The target is the addiction module toxin RelE from Candidatus Woesearchaeota.

Target sequence: MVYFTDIQPTEHYLKEHEKDVTWDKVVEIIFTTKDPRKKGNRFEIEKHGYYVLFEIKNKVLYVINAKKL

Starting nanobody, numbered sequentially along the chain: QVQLQESGGGLVQAGGSLRLSCAASGYTLSSFFPGWYRQAPGKEREFVAAIFGRSPTAYADSVKGRFTISRDNAKNTVYLQMNSLKPEDTAVYYCAAIRGIFWDSQYWGQGTQVTVSS

Co-folded model of the target and the binder:
């Protein structure tokens, strides 16, 4: 069971990826996806032509990357 | 155990407005990410809006600019102000409180029907 008490964009996402996949879309994808795929210490989602990469550290979900496929 | 109760649904003409409420009991909503979801007949449940403490509020593209999510922590209640309603907004609206990425970390209300006539 993996819980988090906060969700944050990373500086990398804000600088490099937010213009391609908005925060609104990232949140929609994360909160509508059942069982994201684990990739090492991170999680990946591919859904509806989008890719989202995030990690959970110290109970905070950090959005690292998002792109349109 | 978190319990969520939606209210404020009903029948409204296109162009009209409704305000949904979601009262939480058993837990303080500030410990969860409250949000609104909806499900029309024959469709999958879809995201509508979510509100966070520090990060920006998020909206589905289909409702952005028309709907506003807000919360009142003193009343342990989340709201969805729905303006400029369209027939396509017809659905059962669910309040949810989420604290994990798996379904068993989510709490859902029973839903409230919103019907928008043309």
């Amino acid at each position: 069971m993996v819980y988090f008490t906060d969700i944050q964009p990373t500086e990398h996402y804000l600088k490099e990826h937010e213009k391609d996949v908005t925060w609104d879309k990232v949140v929609e994808i994360i909160f509508t996806t059942k069982d994201p795929r684990k990739k090492g210490n991170r999680f990946e989602i591919e859904k509806h032509g989008y890719y989202v990469l995030f990690e959970i550290k110290n109970k905070v979900l950090y959005v690292i990357n998002a792109k349109k496929l | 155990q978190v319990q969520l109760q939606e209210s404020g649904g009903g029948l409204v003409q296109a162009g009209g407005s409704l305000r949904l409420s979601c009262a939480a009991s058993g837990y303080t909503l500030s410990s969860f990410f409250p949000g609104w979801y909806r499900q029309a007949p024959g469709k999958e449940r879809e995201f509508v809006a979510a509100i966070f403490g520090r990060s920006p509020t998020a909206y589905a593209d289909s409702v952005k600019g028309r709907f506003t999510i807000s919360r009142d922590n003193a009343k342990n209640t989340v709201y969805l102000q729905m303006n400029s309603l369209k027939p396509e907004d017809t659905a059962v609206y669910y309040c949810a409180a989420i604290r994990g990425i798996f379904w068993d970390s989510q709490y859902w209300g029973q839903g409230t029907q919103v019907t928008v006539s043309s």

Nothing here is measured: all structures and effects on binding are computed predictions.

Q: What's the binding outcome of the nanobody mutations I98R/I101V?

A: A predicted reduction, so the starting design remains the parent. In CDR3, I98 rests against target F31, whereas arginine hydrogen-bonds to the target backbone at I30 and T33. Binder I101 touches target F4, P36, F43 and F54, but valine meets target M1 and Y3 instead. The new polar bonds probably cannot repay the lost hydrophobic contact.

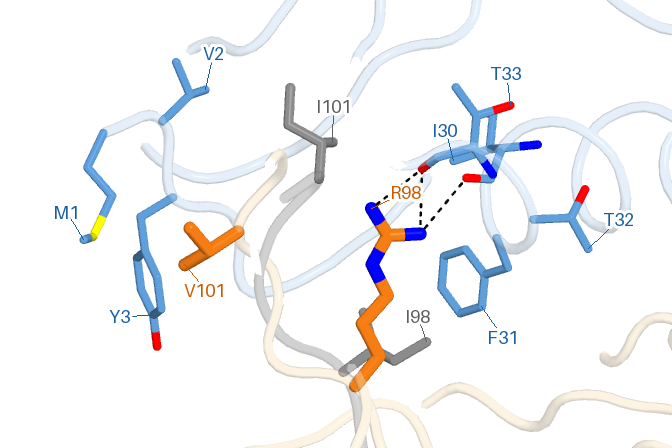
I98R/I101V near target M1, Y3, I30, F31 and T33, with old side chains gray, new ones orange and target residues blue. These views use one predicted model apiece and draw its polar contacts as dashes; the text counts only contacts that most of the models share.

Q: Would F33I/S55D make the binder better?

A: Probably not; it looks worse. In CDR1, isoleucine keeps the neighbors of F33 and adds target I7. In CDR2, S55 hydrogen-bonds to the backbone of target I7 and touches target W23, while aspartate holds neither. A charged group lacking serine's hydroxyl may suit this spot poorly.

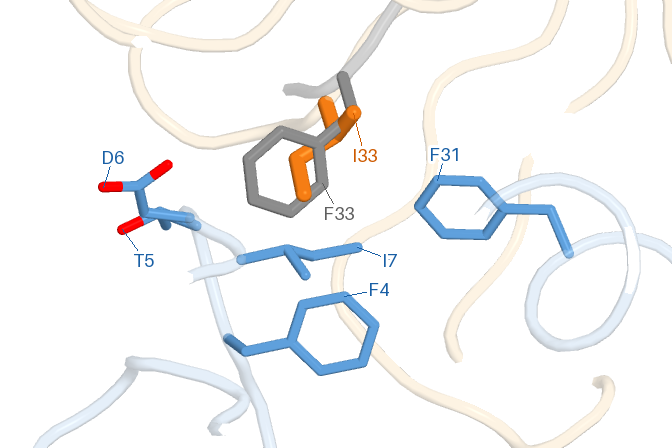
F33I beside target F4, T5, D6, I7 and F31.

Q: Does P56L/S105A bind more tightly or more loosely than the parent?

A: Far more loosely, by prediction. Leucine still touches target W23 but loses the hydrogen bond that proline's backbone makes to it, and binder S55 lets go too. Alanine gives up serine's contact with target Y3. Proline's rigid ring may be holding CDR2 in shape.

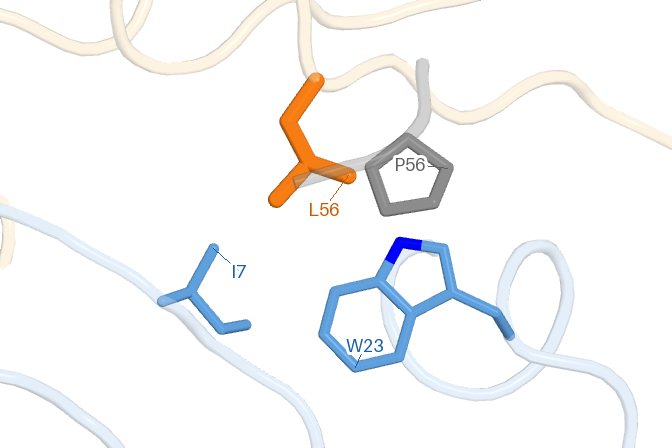
P56L beside target I7 and W23.

Q: In which direction does S55L/W103D push binding?

A: Sharply downward in the model. Leucine touches target I7, P9 and W23 but cannot make serine's hydrogen bond, and binder P56 separates from target W23. In CDR3, W103 only grazes target K34; aspartate forms a salt bridge with it, though close to the like charge of target D35. The disturbed CDR2 plausibly outweighs the added contacts.

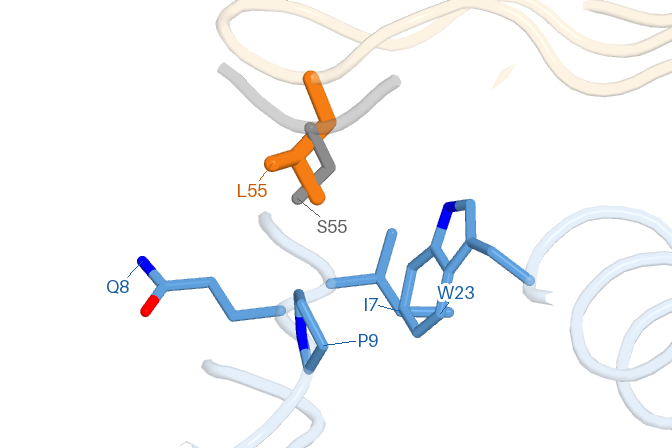
S55L beside target I7, Q8, P9 and W23.

Q: What's the binding outcome of F52M/W103I?

A: A computed reduction. Methionine keeps the contacts of CDR2's F52 with target I7, V27 and F31, and isoleucine settles against target K34. However, binder S55 loses touch with target W23, and binder P56 loses its hydrogen bond there. A flexible chain may brace the loop less well than a flat ring.

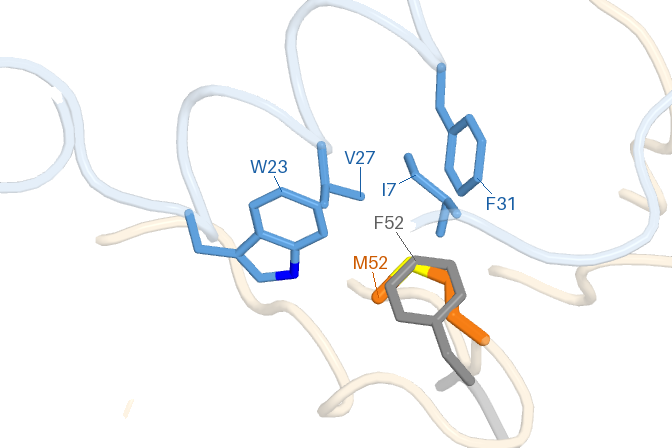
F52M among target I7, W23, V27 and F31.

Q: Would F52I/A58Y make the binder better?

A: Probably not; it looks far worse. Isoleucine misses target V27, which F52 reaches. Tyrosine keeps alanine's contact with that valine and hydrogen-bonds to target W23, but binder S55 loses its hold. The larger residue may be crowding CDR2 out of position.

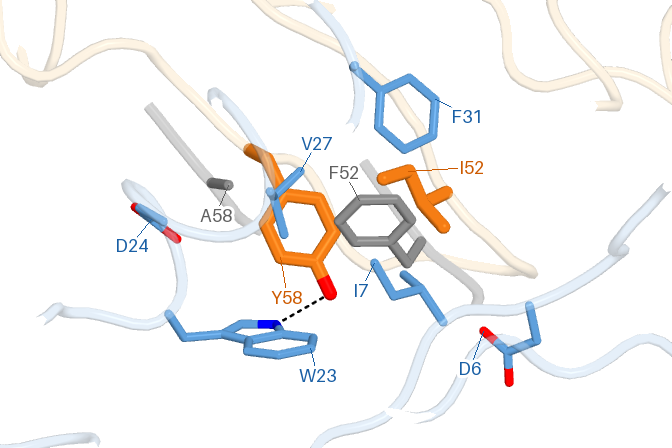
F52I/A58Y near target I7, W23, V27 and F31.

Q: Does F33M/F102L bind more tightly or more loosely than the parent?

A: More tightly, the model predicts, and this becomes the parent. Methionine touches the same target residues as F33: F4, T5, D6 and F31. In CDR3, position 102 moves from target V2 to M1. Methionine may mold itself better to the surface, but the contacts don't explain the gain or show which mutation earns it.

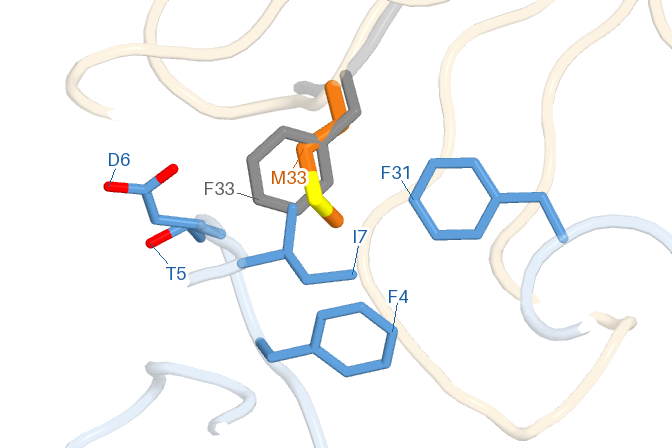
F33M beside target F4, T5, D6, I7 and F31.

Q: In which direction does F32I/S55T push binding?

A: Downward, by prediction. Binder position 32 has no stable target contact before or after. Threonine preserves serine's hydrogen bond to target I7 and also leans on that residue, while binder P56 no longer rests against target W23. Even an extra methyl group may be awkward here.

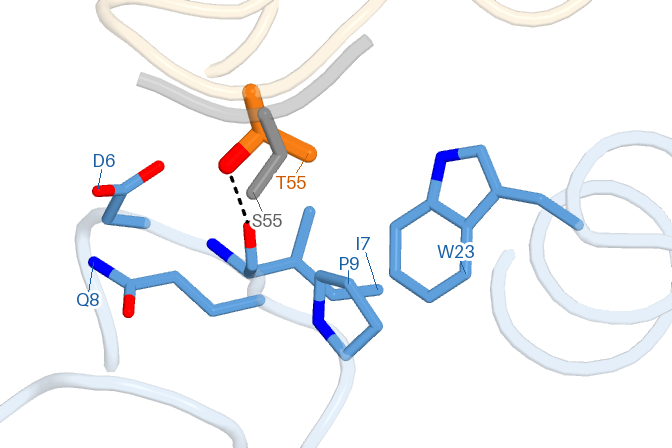
S55T beside target I7, Q8, P9 and W23.

Q: What's the binding outcome of R99N/W103E?

A: No meaningful shift is predicted, so the parent stays. Asparagine loses arginine's contact with target Y3 but keeps the backbone-to-backbone hydrogen bond with target F4. Glutamate lies against target K34, as tryptophan does, and adds a salt bridge. Such a bridge may gain little once the charges shed water, or the mutations may cancel.

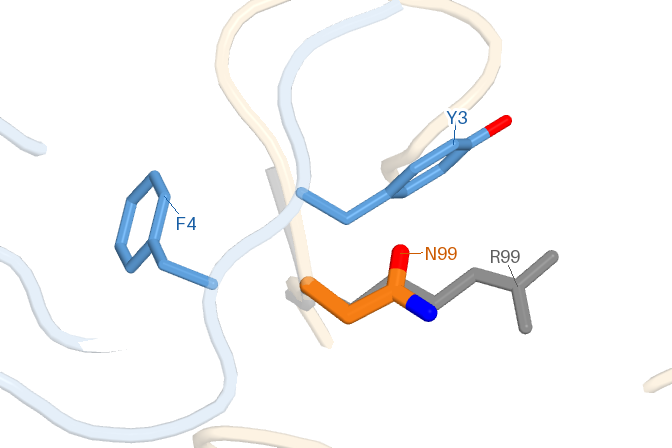
R99N beside target Y3 and F4.

Q: Would I98V/S105Y make the binder better?

A: Probably not; it looks unchanged and is not kept. The shorter valine loses target F31, and tyrosine finds no lasting partner where serine brushes target Y3. Binder R99 also loses its backbone bond to target F4. These CDR3 contacts appear dispensable in this parent.

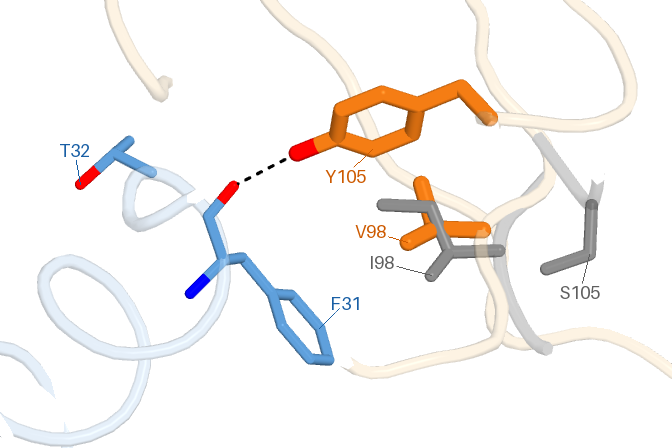
I98V/S105Y near target F31 and T32, with the old binder laid onto the new pose.

Q: Does F52I/P56S bind more tightly or more loosely than the parent?

A: Far more loosely in the model. Isoleucine retains phenylalanine's partners and adds target D6, but serine loses proline's whole grip on target W23. Binder S55 detaches too, as in the P56L round, again suggesting that proline organizes its neighbors.

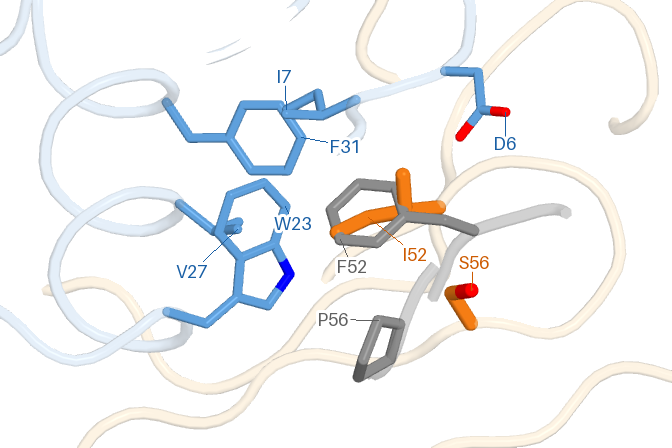
F52I/P56S near target D6, I7, W23, V27 and F31.

Q: In which direction does P56V/T57V push binding?

A: Steeply downward, as computed. Binder position 57 only skims target W23 and D24 either way. V56 merely brushes target I7 and W23, without proline's backbone hydrogen bond, and binder S55 comes loose. A hydrophobic residue of similar size seems no substitute for the ring.

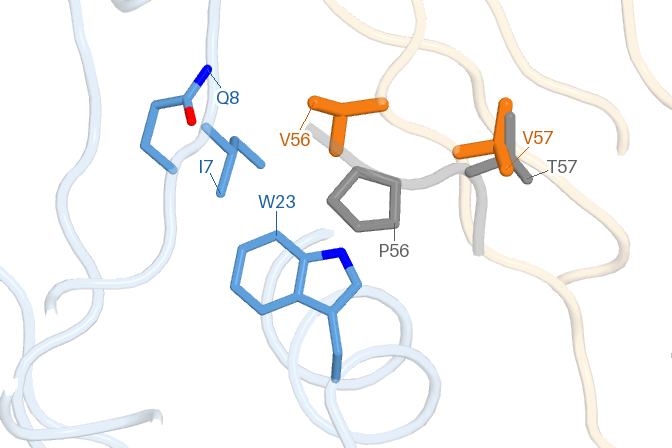
P56V/T57V beside target I7, Q8 and W23.

Q: What's the binding outcome of S55T/R99Y?

A: A predicted reduction. Tyrosine keeps arginine's contact with target Y3 but loses the backbone bond to target F4. Threonine again retains serine's hydrogen bond while binder P56 stops resting on target W23. The repeat casts suspicion on threonine, though neither round isolates it.

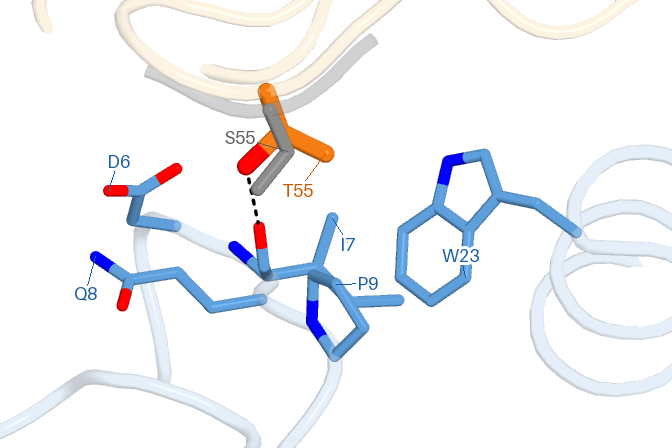
S55T near target D6, I7, Q8, P9 and W23.

Q: Would P34M/Q106F make the binder better?

A: Probably, yes, and by a large margin; this becomes the parent. In CDR3, Q106 has no stable target contact, whereas phenylalanine lies against target F31. Binder Y37 and W103 gain hydrogen bonds to that residue's backbone, as binder M33 and A50 lose contact with it. Pairing aromatic rings could bury hydrophobic surface while the hydrogen bonds fix the geometry. Position 34 in CDR1 makes no lasting contact either way, but replacing its proline may permit the rearrangement, so the credit belongs to the pair.

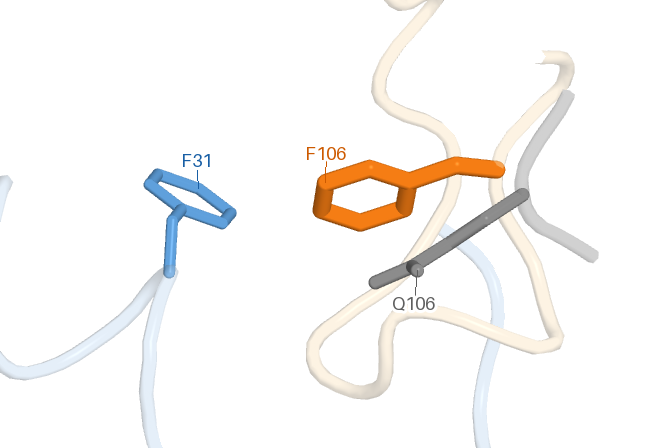
Q106F beside target F31.

Q: Does F32W/F52L bind more tightly or more loosely than the parent?

A: More loosely, by prediction. In this parent, binder F32 touches target T5, a contact tryptophan loses. Leucine keeps target I7 and V27 but trades target F31 for W23. Phenylalanine at 52 may better span the gap between the target's strand and helix.

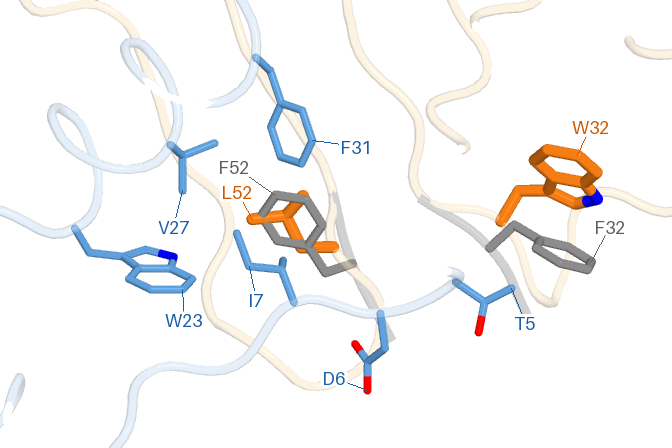
F32W/F52L near target T5, I7, W23, V27 and F31.

Q: In which direction does A58H/R99Y push binding?

A: Far downward in the model. Histidine adds target W23 to alanine's contact with target V27, but binder S55 loses that tryptophan and binder P56 its hydrogen bond to it. Tyrosine again drops the backbone bond to target F4. As with A58Y, bulk at 58 seems to displace CDR2.

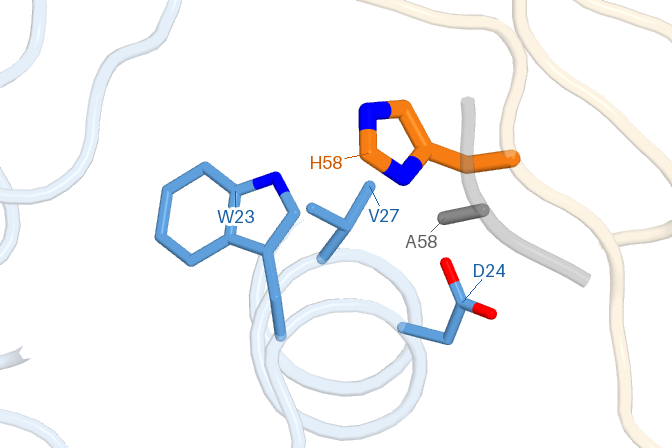
A58H beside target W23, D24 and V27.

Q: What's the binding outcome of R54K/G100I?

A: A computed reduction. Arginine and lysine alike only graze target D6. Glycine lightly touches target V2, F4 and F31, while isoleucine sits against target M1 and Y3, and binder W103 loses its hydrogen bond to target F31. Glycine may allow a CDR3 bend that a branched residue resists.

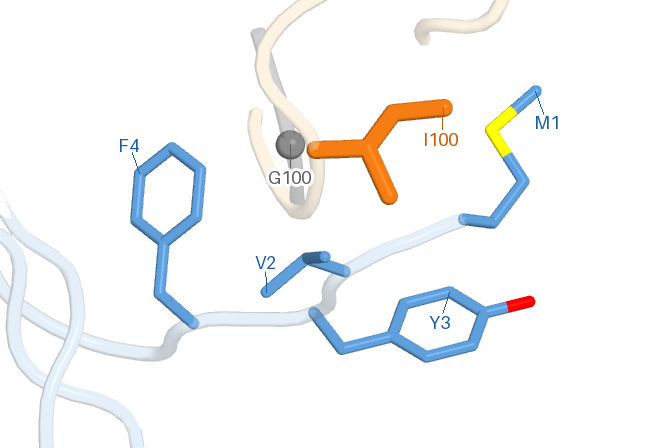
G100I beside target M1, V2, Y3 and F4.

Q: Would P56A/R99T make the binder better?

A: Probably not; it looks far worse. Alanine loses proline's hold on target W23, and binder S55 again comes free. Threonine only brushes target Y3 and F4, without arginine's backbone bond. Both loops appear to suffer, with CDR2 echoing the other replacements of P56.

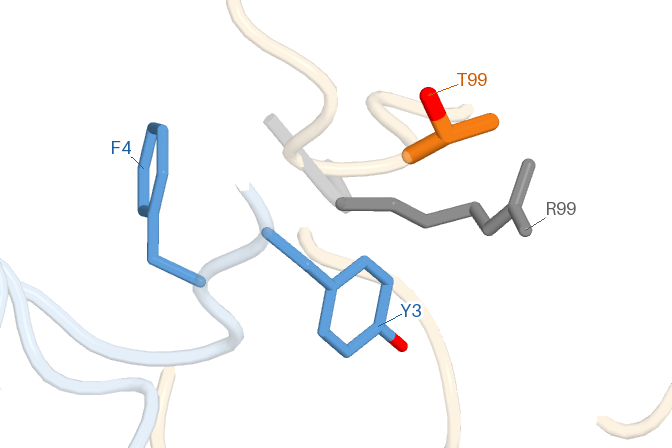
R99T beside target Y3 and F4.

Q: Does A58G/I101V bind more tightly or more loosely than the parent?

A: More loosely, the model predicts. Glycine hardly reaches target V27, where alanine's methyl rests. Valine leaves isoleucine's partners, target F4 and F54, for target M1. Both trims probably sacrifice useful hydrophobic contact.

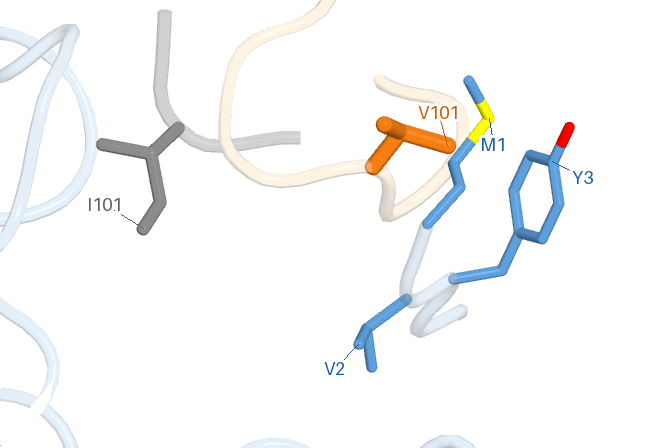
I101V near target M1, V2 and Y3, with the old binder laid onto the new pose.

The best design carries F33M/P34M/F102L/Q106F and is predicted to bind far better than the start, with a confidently modelled interface.

Final sequence: QVQLQESGGGLVQAGGSLRLSCAASGYTLSSFMMGWYRQAPGKEREFVAAIFGRSPTAYADSVKGRFTISRDNAKNTVYLQMNSLKPEDTAVYYCAAIRGILWDSFYWGQGTQVTVSS

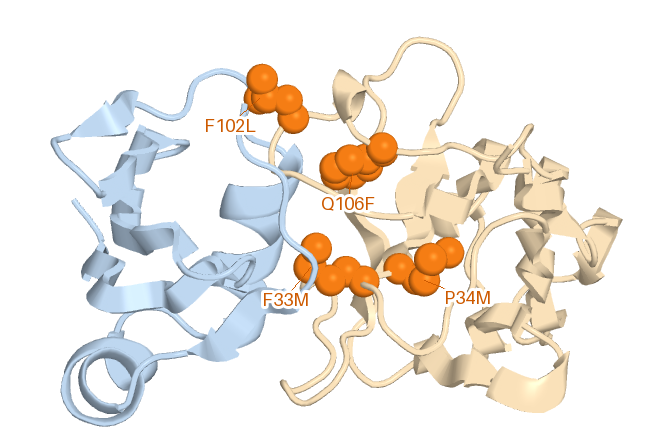
The final complex, with the target pale blue, the binder pale orange and side chains that differ from the start as orange spheres.

So what does this target want? The predictions favor hydrophobic cover for its F4, I7, V27 and F31, supplied by binder M33, aromatic F47, F52 and F106, and an isoleucine at 101. Polar contacts complete the site: binder Y37 and W103 hydrogen-bond to the backbone of target F31, while framework D61 and K64 form salt bridges with target K25 and D24.

Around target W23, the predictions favor a precisely shaped CDR2, with serine's small hydroxyl at 55, proline at 56 and alanine at 58. Because the mutations come in pairs, these preferences are inferences. They argue against replacing binder P56 or F52, enlarging positions 55 or 58, and shortening 101, and against expecting much from a salt bridge to target K34.